Scientist: How does a binder grip a helical surface where greasy side chains sit among charged ones? It has to cover the first kind while finding polar partners for the second. Here the surface belongs to a bacterial putative iron-only hydrogenase system regulator, and the binder is a nanobody.

Target: MNNRIGVVGIVIEDSQQVDKINDILHVHAGVIAGRMGIPHPNGRDVNVISIVVDGTTDDIGSLTGKLGVLNGVSVKSALSKKTY

Starting nanobody: QVQLVESGGGLVQAGGSLRLSCAASGSSVSRLDVGWYRQAPGKQRELVAVILLTGTPLYADSVEGRSTISSDNAKNTVYLQLSSLKPEDTAVYYCNAEKPAVTRDSESGNYWGQGTQVTVSS

Colleague: All the structures and effects on binding are computed, not measured. Numbering runs sequentially along each chain, without an antibody scheme.

The nanobody's CDR2 loop lays Leu52 and Leu58 against the target helices, while its Thr54 and Thr56 hydrogen-bond to target Asp23. Asp33 in CDR1 and Glu98 in CDR3 form salt bridges with target Lys66, and the CDR3 backbone pairs with target Gly30. Each trial modifies the best design so far, and its changes are kept only if it ranks better.

Scientist: Take p.Leu58Phe/p.Tyr59Trp, in CDR2. Leu58 rests against target Lys20, Ile24 and Lys66, while Tyr59 grazes target Val69. What do bigger rings do?

Colleague: The variant ranks worse. Phe58 gives up target Lys20 and reaches Val69 and Leu70, Trp59 stays peripheral, and binder Asp33 gains packing against target Lys66. Reaching more hydrophobic residues doesn't ensure a better fit, though the contacts leave the cause unclear.

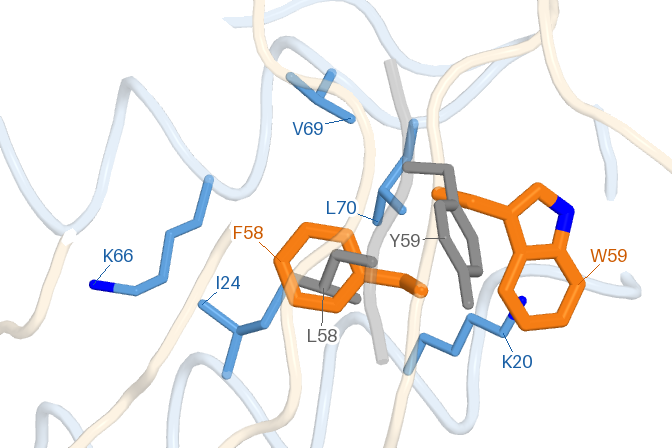
The p.Leu58Phe/p.Tyr59Trp changes, with old side chains gray, new ones orange, and target Lys20, Ile24, Lys66, Val69 and Leu70 blue. Dashes in these pictures mark polar contacts in a single prediction; the text counts only contacts that most of the models share.

Scientist: And p.Arg104Asn/p.Ser108Asn? In CDR3, Arg104 brushes target Gly30 and Asp54, and Ser108 hydrogen-bonds to target Asp59.

Colleague: That is expected to be a weaker binder. Neither asparagine keeps a lasting contact. The lost serine bond may matter, despite a new one between binder Glu64 and target Asn71.

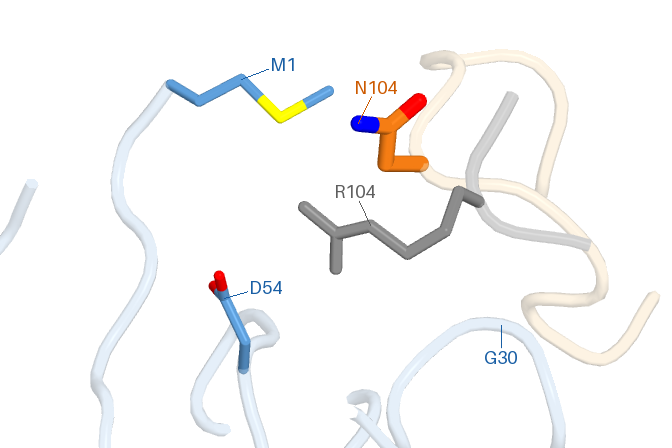
The p.Arg104Asn change beside target Met1, Gly30 and Asp54.

Scientist: What about p.Thr54His/p.Val102Ile? Thr54 bonds to target Asp23, and the Val102 backbone to target Gly30.

Colleague: It comes out behind in the prediction. His54 lies against target His26 instead, and Ile102 only skims the surface. Both hydrogen bonds are gone, and either loss could be responsible.

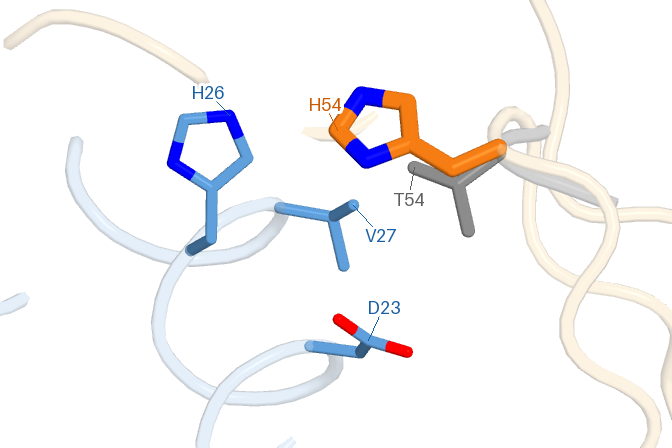
The p.Thr54His change with target Asp23, His26 and Val27.

Scientist: In p.Thr54Gly/p.Pro100Leu, that same partner of target Asp23 changes along with CDR3's Pro100, which sits against target Val27.

Colleague: This ranks far worse, and the nanobody can't be placed reliably on the target. Glycine has no hydroxyl to offer, and losing proline may loosen CDR3, but those are inferences from chemistry alone.

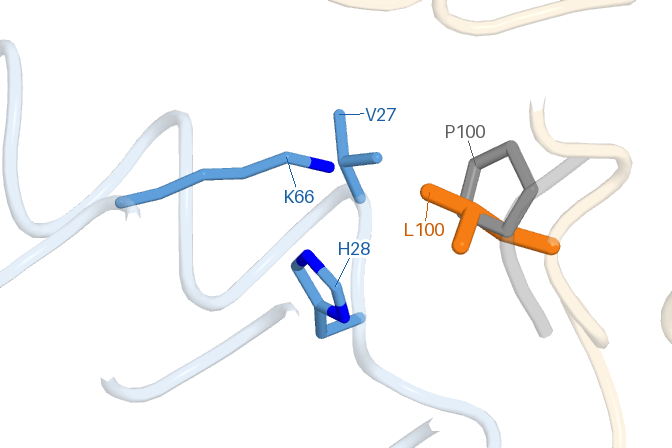
The p.Pro100Leu change near target Val27, His28 and Lys66.

Scientist: How does p.Asp33Glu/p.Thr54Leu fare? Asp33 pairs with target Lys66, and Thr54 with target Asp23.

Colleague: It is predicted to bind much more weakly, with no trustworthy arrangement of the complex. Glutamate keeps the charge but adds length, while leucine can't hydrogen-bond to a carboxylate through its side chain. Either might spoil the fit.

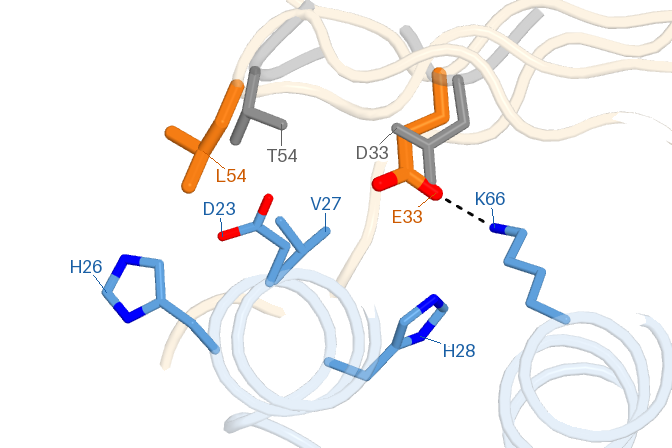
The p.Asp33Glu/p.Thr54Leu changes among target Asp23, His26, Val27, His28 and Lys66.

Scientist: Consider p.Leu58Ile/p.Arg104Tyr. Leu58 touches target Lys20, Ile24 and Lys66, and Arg104 lightly meets target Gly30 and Asp54.

Colleague: The ranking is about the same, so the starting design stays. Ile58 keeps target Lys20 and Ile24 and trades Lys66 for Leu70, while Tyr104 just reaches target Gly30. An aliphatic side chain of similar size seems acceptable at binder position 58.

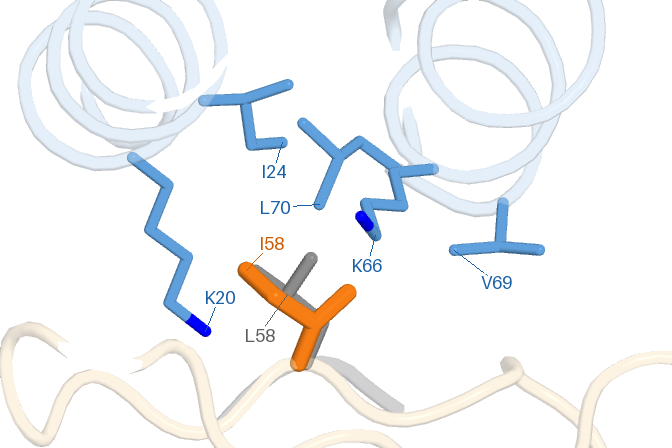
The p.Leu58Ile change with target Lys20, Ile24, Lys66, Val69 and Leu70.

Scientist: What of p.Asp33Leu/p.Ala101Trp? Asp33 has its salt bridge to target Lys66, and Ala101 in CDR3 a backbone bond to target Gly30.

Colleague: It falls far behind in the prediction, and its placement is uncertain. Leucine removes a polar group near the target lysine, and tryptophan may crowd the loop. Their effects can't be separated.

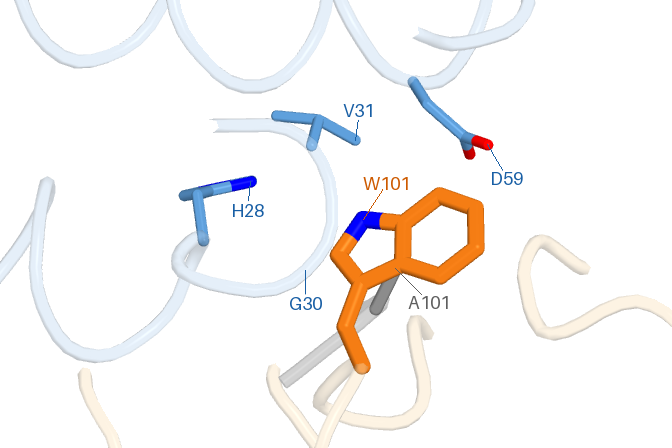
The p.Ala101Trp change beside target His28, Gly30, Val31 and Asp59.

Scientist: And p.Leu52Val/p.Arg104Pro? Leu52 lies against target Asp23 and Lys66, while Arg104 makes glancing contact with target Gly30 and Asp54.

Colleague: A much weaker binder is expected, with no dependable structure to inspect. Valine may be too short to fill the leucine's space, and this pair doesn't reveal what proline contributes.

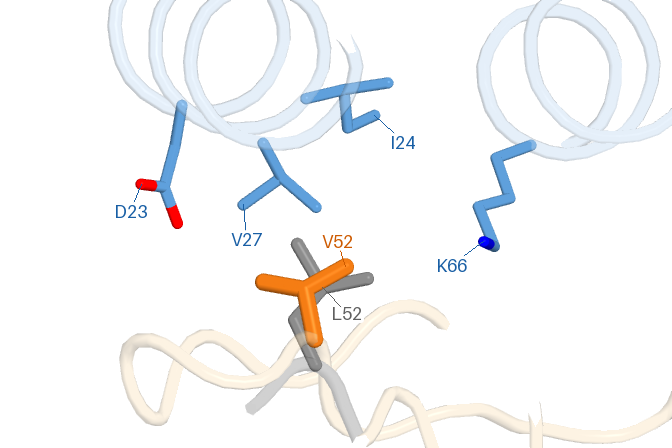
The p.Leu52Val change with target Asp23, Ile24, Val27 and Lys66.

Scientist: Then p.Asp33Trp/p.Pro57Asp replaces a partner of target Lys66 and a CDR2 proline that grazes target Lys20.

Colleague: That ranks far worse, and no convincing complex emerges. The indole may be too large for the aspartate's place, or an acidic residue may not suit binder position 57.

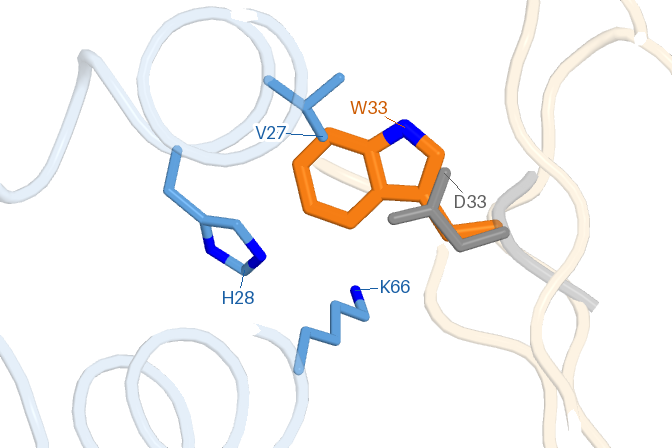
The p.Asp33Trp change laid onto the earlier design's pose, near target Val27, His28 and Lys66.

Scientist: What happens with p.Leu52Trp/p.Thr103Asn? Leu52 contacts target Asp23 and Lys66, and CDR3's Thr103 hardly meets target Gly30.

Colleague: Binding is predicted to be far weaker, and the binding geometry is unresolved. I suspect tryptophan overfills the space against the helices, though it isn't tested alone.

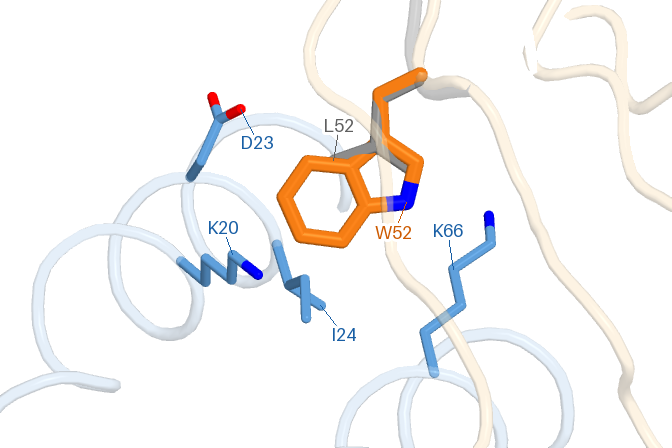
The p.Leu52Trp change overlaid on the earlier design's pose, with target Lys20, Asp23, Ile24 and Lys66.

Scientist: With p.Leu52Tyr/p.Pro100Trp, aromatics replace that same leucine and the proline lying on target Val27.

Colleague: The pair comes out far behind in the prediction, without a credible position on the target. Both rings add bulk where the surfaces already meet, so crowding is plausible.

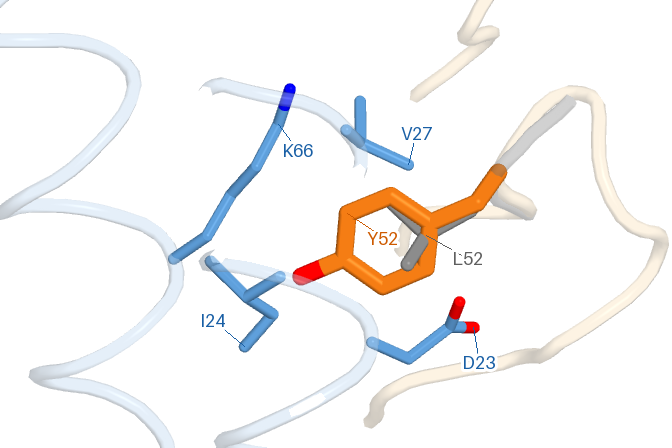
The p.Leu52Tyr change placed on the earlier design's pose, beside target Asp23, Ile24, Val27 and Lys66.

Scientist: Where does p.Asp33Phe/p.Ser108Thr land? Asp33 pairs its charge with target Lys66, and Ser108 bonds to target Asp59.

Colleague: It is expected to be a far weaker binder, and the complex is too uncertain to interpret. Threonine preserves a hydroxyl, so suspicion falls more on the bulky nonpolar ring replacing a small polar side chain.

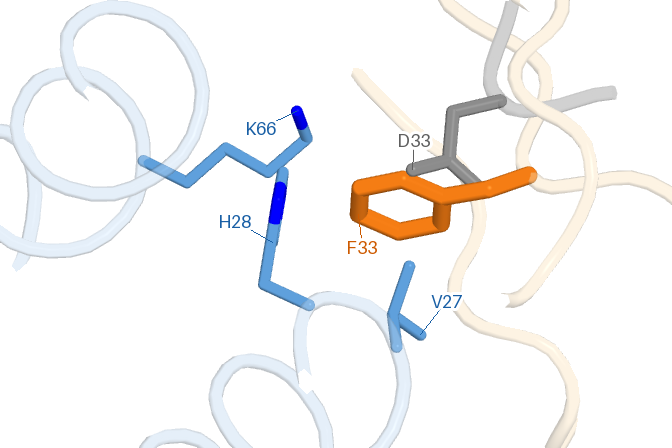
The p.Asp33Phe change near target Val27, His28 and Lys66.

Scientist: How about p.Leu52His/p.Thr56Ser? Both original residues meet target Asp23, the leucine by packing and the threonine by a hydrogen bond.

Colleague: It ranks much worse, and its contacts can't be read with confidence. Serine retains a hydroxyl, so the polar ring replacing leucine seems the likelier cause.

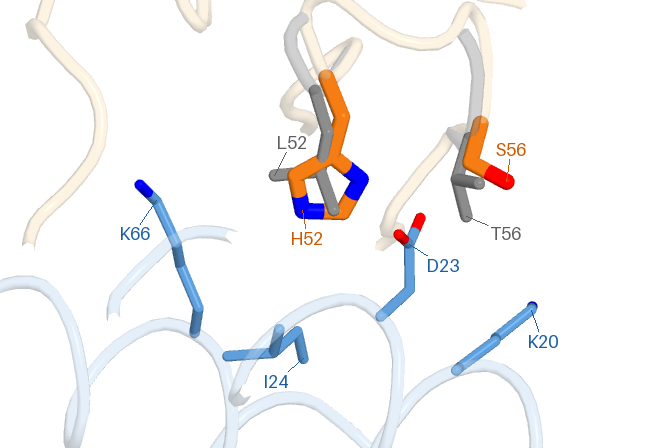
The p.Leu52His/p.Thr56Ser changes laid onto the earlier design's pose, with target Lys20, Asp23, Ile24 and Lys66.

Scientist: Suppose both leucines change but stay aliphatic, as in p.Leu52Val/p.Leu58Ile. Leu52 meets target Asp23 and Lys66, and Leu58 meets target Lys20, Ile24 and Lys66.

Colleague: That is predicted to bind more weakly. Val52 keeps target Lys66 but loses Asp23, Ile58 again trades target Lys66 for Leu70, and binder Asp33 gains packing on that lysine. Since Ile58 appears in a variant that ranks level, the shorter valine is the more probable cause.

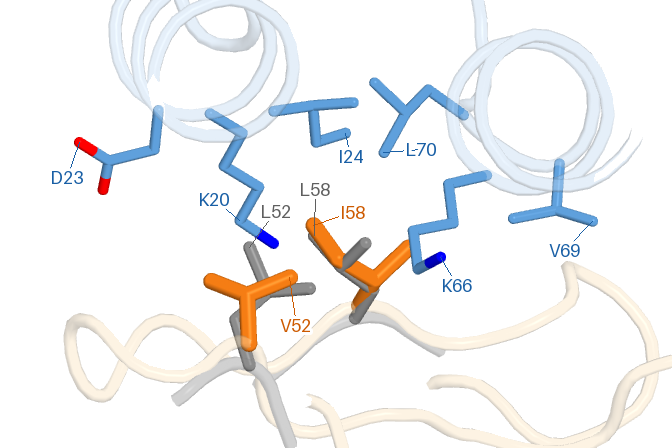
The p.Leu52Val/p.Leu58Ile changes among target Lys20, Asp23, Ile24, Lys66, Val69 and Leu70.

Scientist: What about p.Val102Lys/p.Thr103Asn, in CDR3? The Val102 backbone bonds to target Gly30, which Thr103 just brushes.

Colleague: It comes out ahead in the prediction and becomes the best design so far. Lys102 and Asn103 only graze target Gly30. The backbone bonds from binder positions 101 and 102 to that glycine give way to one from Arg104, which also settles against target Asp54. The benefit may come from this shift of the loop, and neither change can take the credit alone.

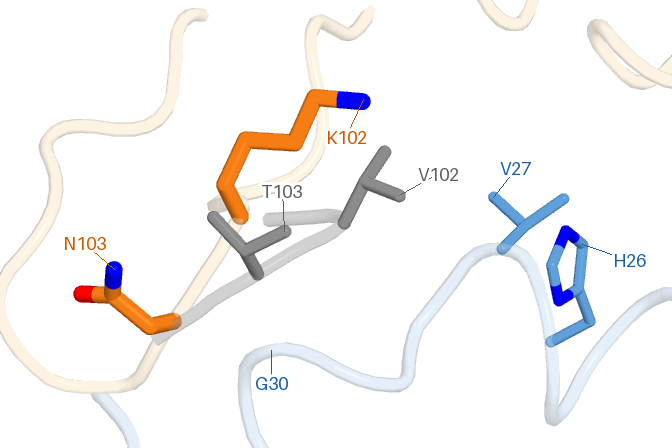
The p.Val102Lys/p.Thr103Asn changes beside target His26, Val27 and Gly30.

Scientist: On that design, what does p.Thr54Asp/p.Ser108Phe do? Thr54 rests against target Asp23, and Ser108 hydrogen-bonds to target Asp59.

Colleague: The variant ranks far worse, with no reliable placement. A carboxylate next to target Asp23 would probably be repelled, and phenylalanine has no hydroxyl for target Asp59.

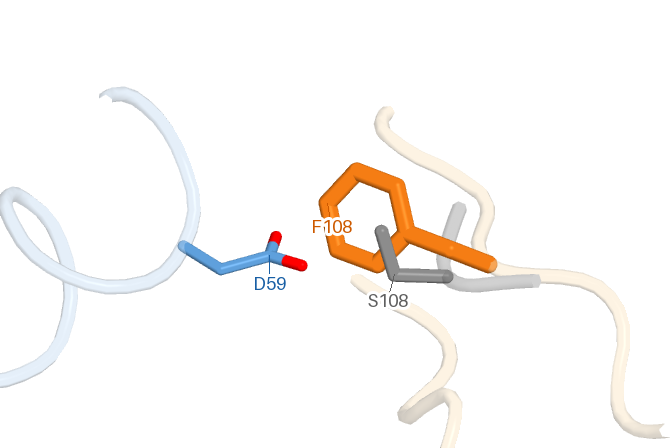
The p.Ser108Phe change overlaid on the earlier design's pose, beside target Asp59.

Scientist: And p.Lys102Val/p.Asn110Asp? Lys102 skims target Gly30, while Asn110, also in CDR3, has no persistent contact with the target.

Colleague: A weaker binder is expected. Val102 lies against target Val27 and binder Asp33 gains packing on target Lys66, but the bond to target Gly30 returns to Ala101, and Arg104 loses its packing on target Asp54. That reversal suggests Lys102 helps hold the shifted loop, although the new charge at binder position 110 could also contribute.

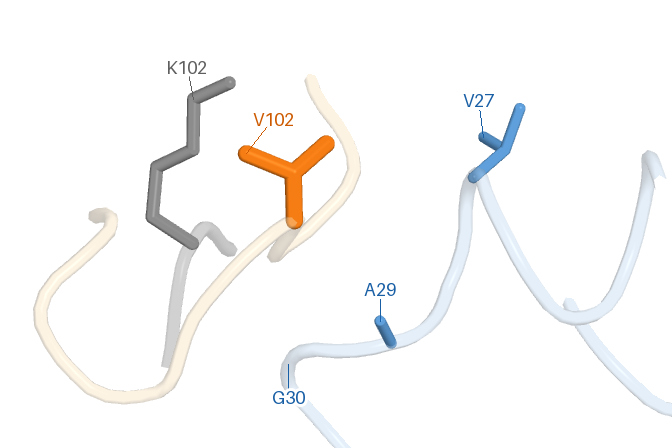
The p.Lys102Val change with target Val27, Ala29 and Gly30.

Scientist: Consider p.Leu53Tyr/p.Pro57Lys, in CDR2. Leu53 sits on target Val27, and Pro57 lightly meets target Lys20.

Colleague: This is predicted to bind more tightly, so both changes carry forward. Tyr53 keeps the packing on target Val27 and adds a hydrogen bond to target His26, while Lys57 stays at the fringe. The tyrosine may help, though it isn't isolated.

There are losses too. Binder Asp33 exchanges its salt bridge for packing on target Val27, and hydrogen bonds disappear from Ser108 to target Asp59 and from Arg104 to the backbone of target Ile32.

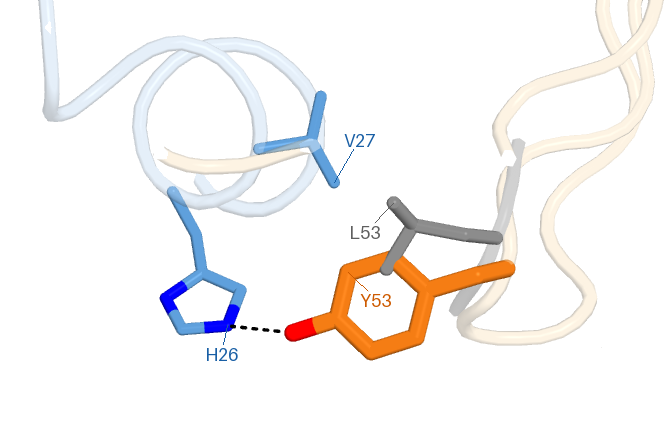
The p.Leu53Tyr change beside target His26 and Val27.

Scientist: How does p.Asp33Asn/p.Arg104Pro fare? Asp33 now rests on target Val27, while Arg104 lies against target Ala33 and forms a salt bridge with target Asp54.

Colleague: It ranks better, and both changes are kept. Asn33 lightly touches target Val27, His28 and Lys66. Pro104 sits against target Asp54 and makes a backbone hydrogen bond to target Asn3. Binder Ser108 regains target Asp59, though Tyr53 loses its bond to target His26 and Val50 its packing on target Lys66.

Asparagine may suit a place where the charge has lost its partner, and proline may steady the shifted loop. The same proline ranks far worse alongside Val52 in the starting design, so a pair's outcome is no verdict on each member.

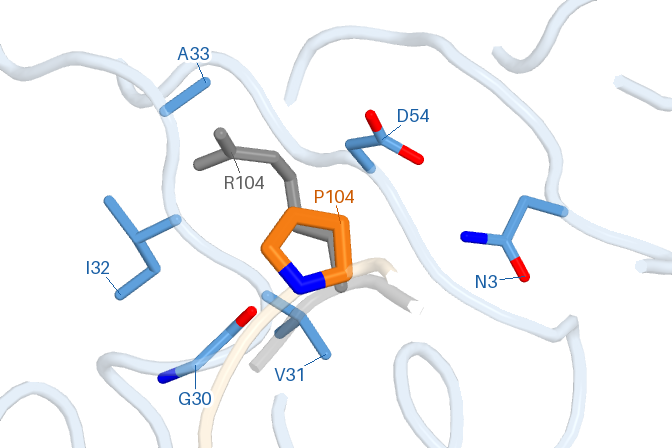
The p.Arg104Pro change among target Asn3, Gly30, Val31, Ile32, Ala33 and Asp54.

Scientist: Which design is best overall?

Colleague: That one, carrying p.Asp33Asn/p.Leu53Tyr/p.Pro57Lys/p.Val102Lys/p.Thr103Asn/p.Arg104Pro. It ranks far better than the start, and its interface is predicted with confidence.

Final nanobody: QVQLVESGGGLVQAGGSLRLSCAASGSSVSRLNVGWYRQAPGKQRELVAVILYTGTKLYADSVEGRSTISSDNAKNTVYLQLSSLKPEDTAVYYCNAEKPAKNPDSESGNYWGQGTQVTVSS

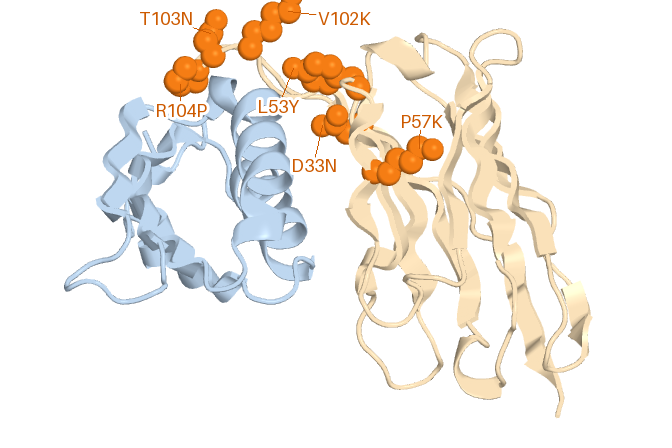
The whole final complex, with the target pale blue, the binder pale orange, and side chains that differ from the start as orange spheres.

Scientist: So what does this target want from a binder?

Colleague: The predictions favor medium-sized aliphatic side chains against its helices: binder Leu52 on target Asp23, Ile24, Val27 and Lys66, leucine or isoleucine at binder position 58 near target Lys20 and Ile24, and framework Leu47 on target Val69. Binder Tyr53 adds cover over target Val27.

Around that patch they favor small hydroxyl side chains facing carboxylates, with binder Thr54 and Thr56 on target Asp23 and Ser108 on target Asp59. Binder Glu98 pairs with target Ser62 and Lys66, and Asp61 with target Asn71. Binder position 33 does best small and polar, and CDR3 does best with Lys102, Asn103 and Pro104 together, the proline meeting target Asn3 and Asp54.

They disfavor shortening binder Leu52 or making it aromatic, enlarging position 33, and replacing Thr54, Pro100 or Ser108. Because every change comes paired with another, each of those cautions is an inference from the pattern.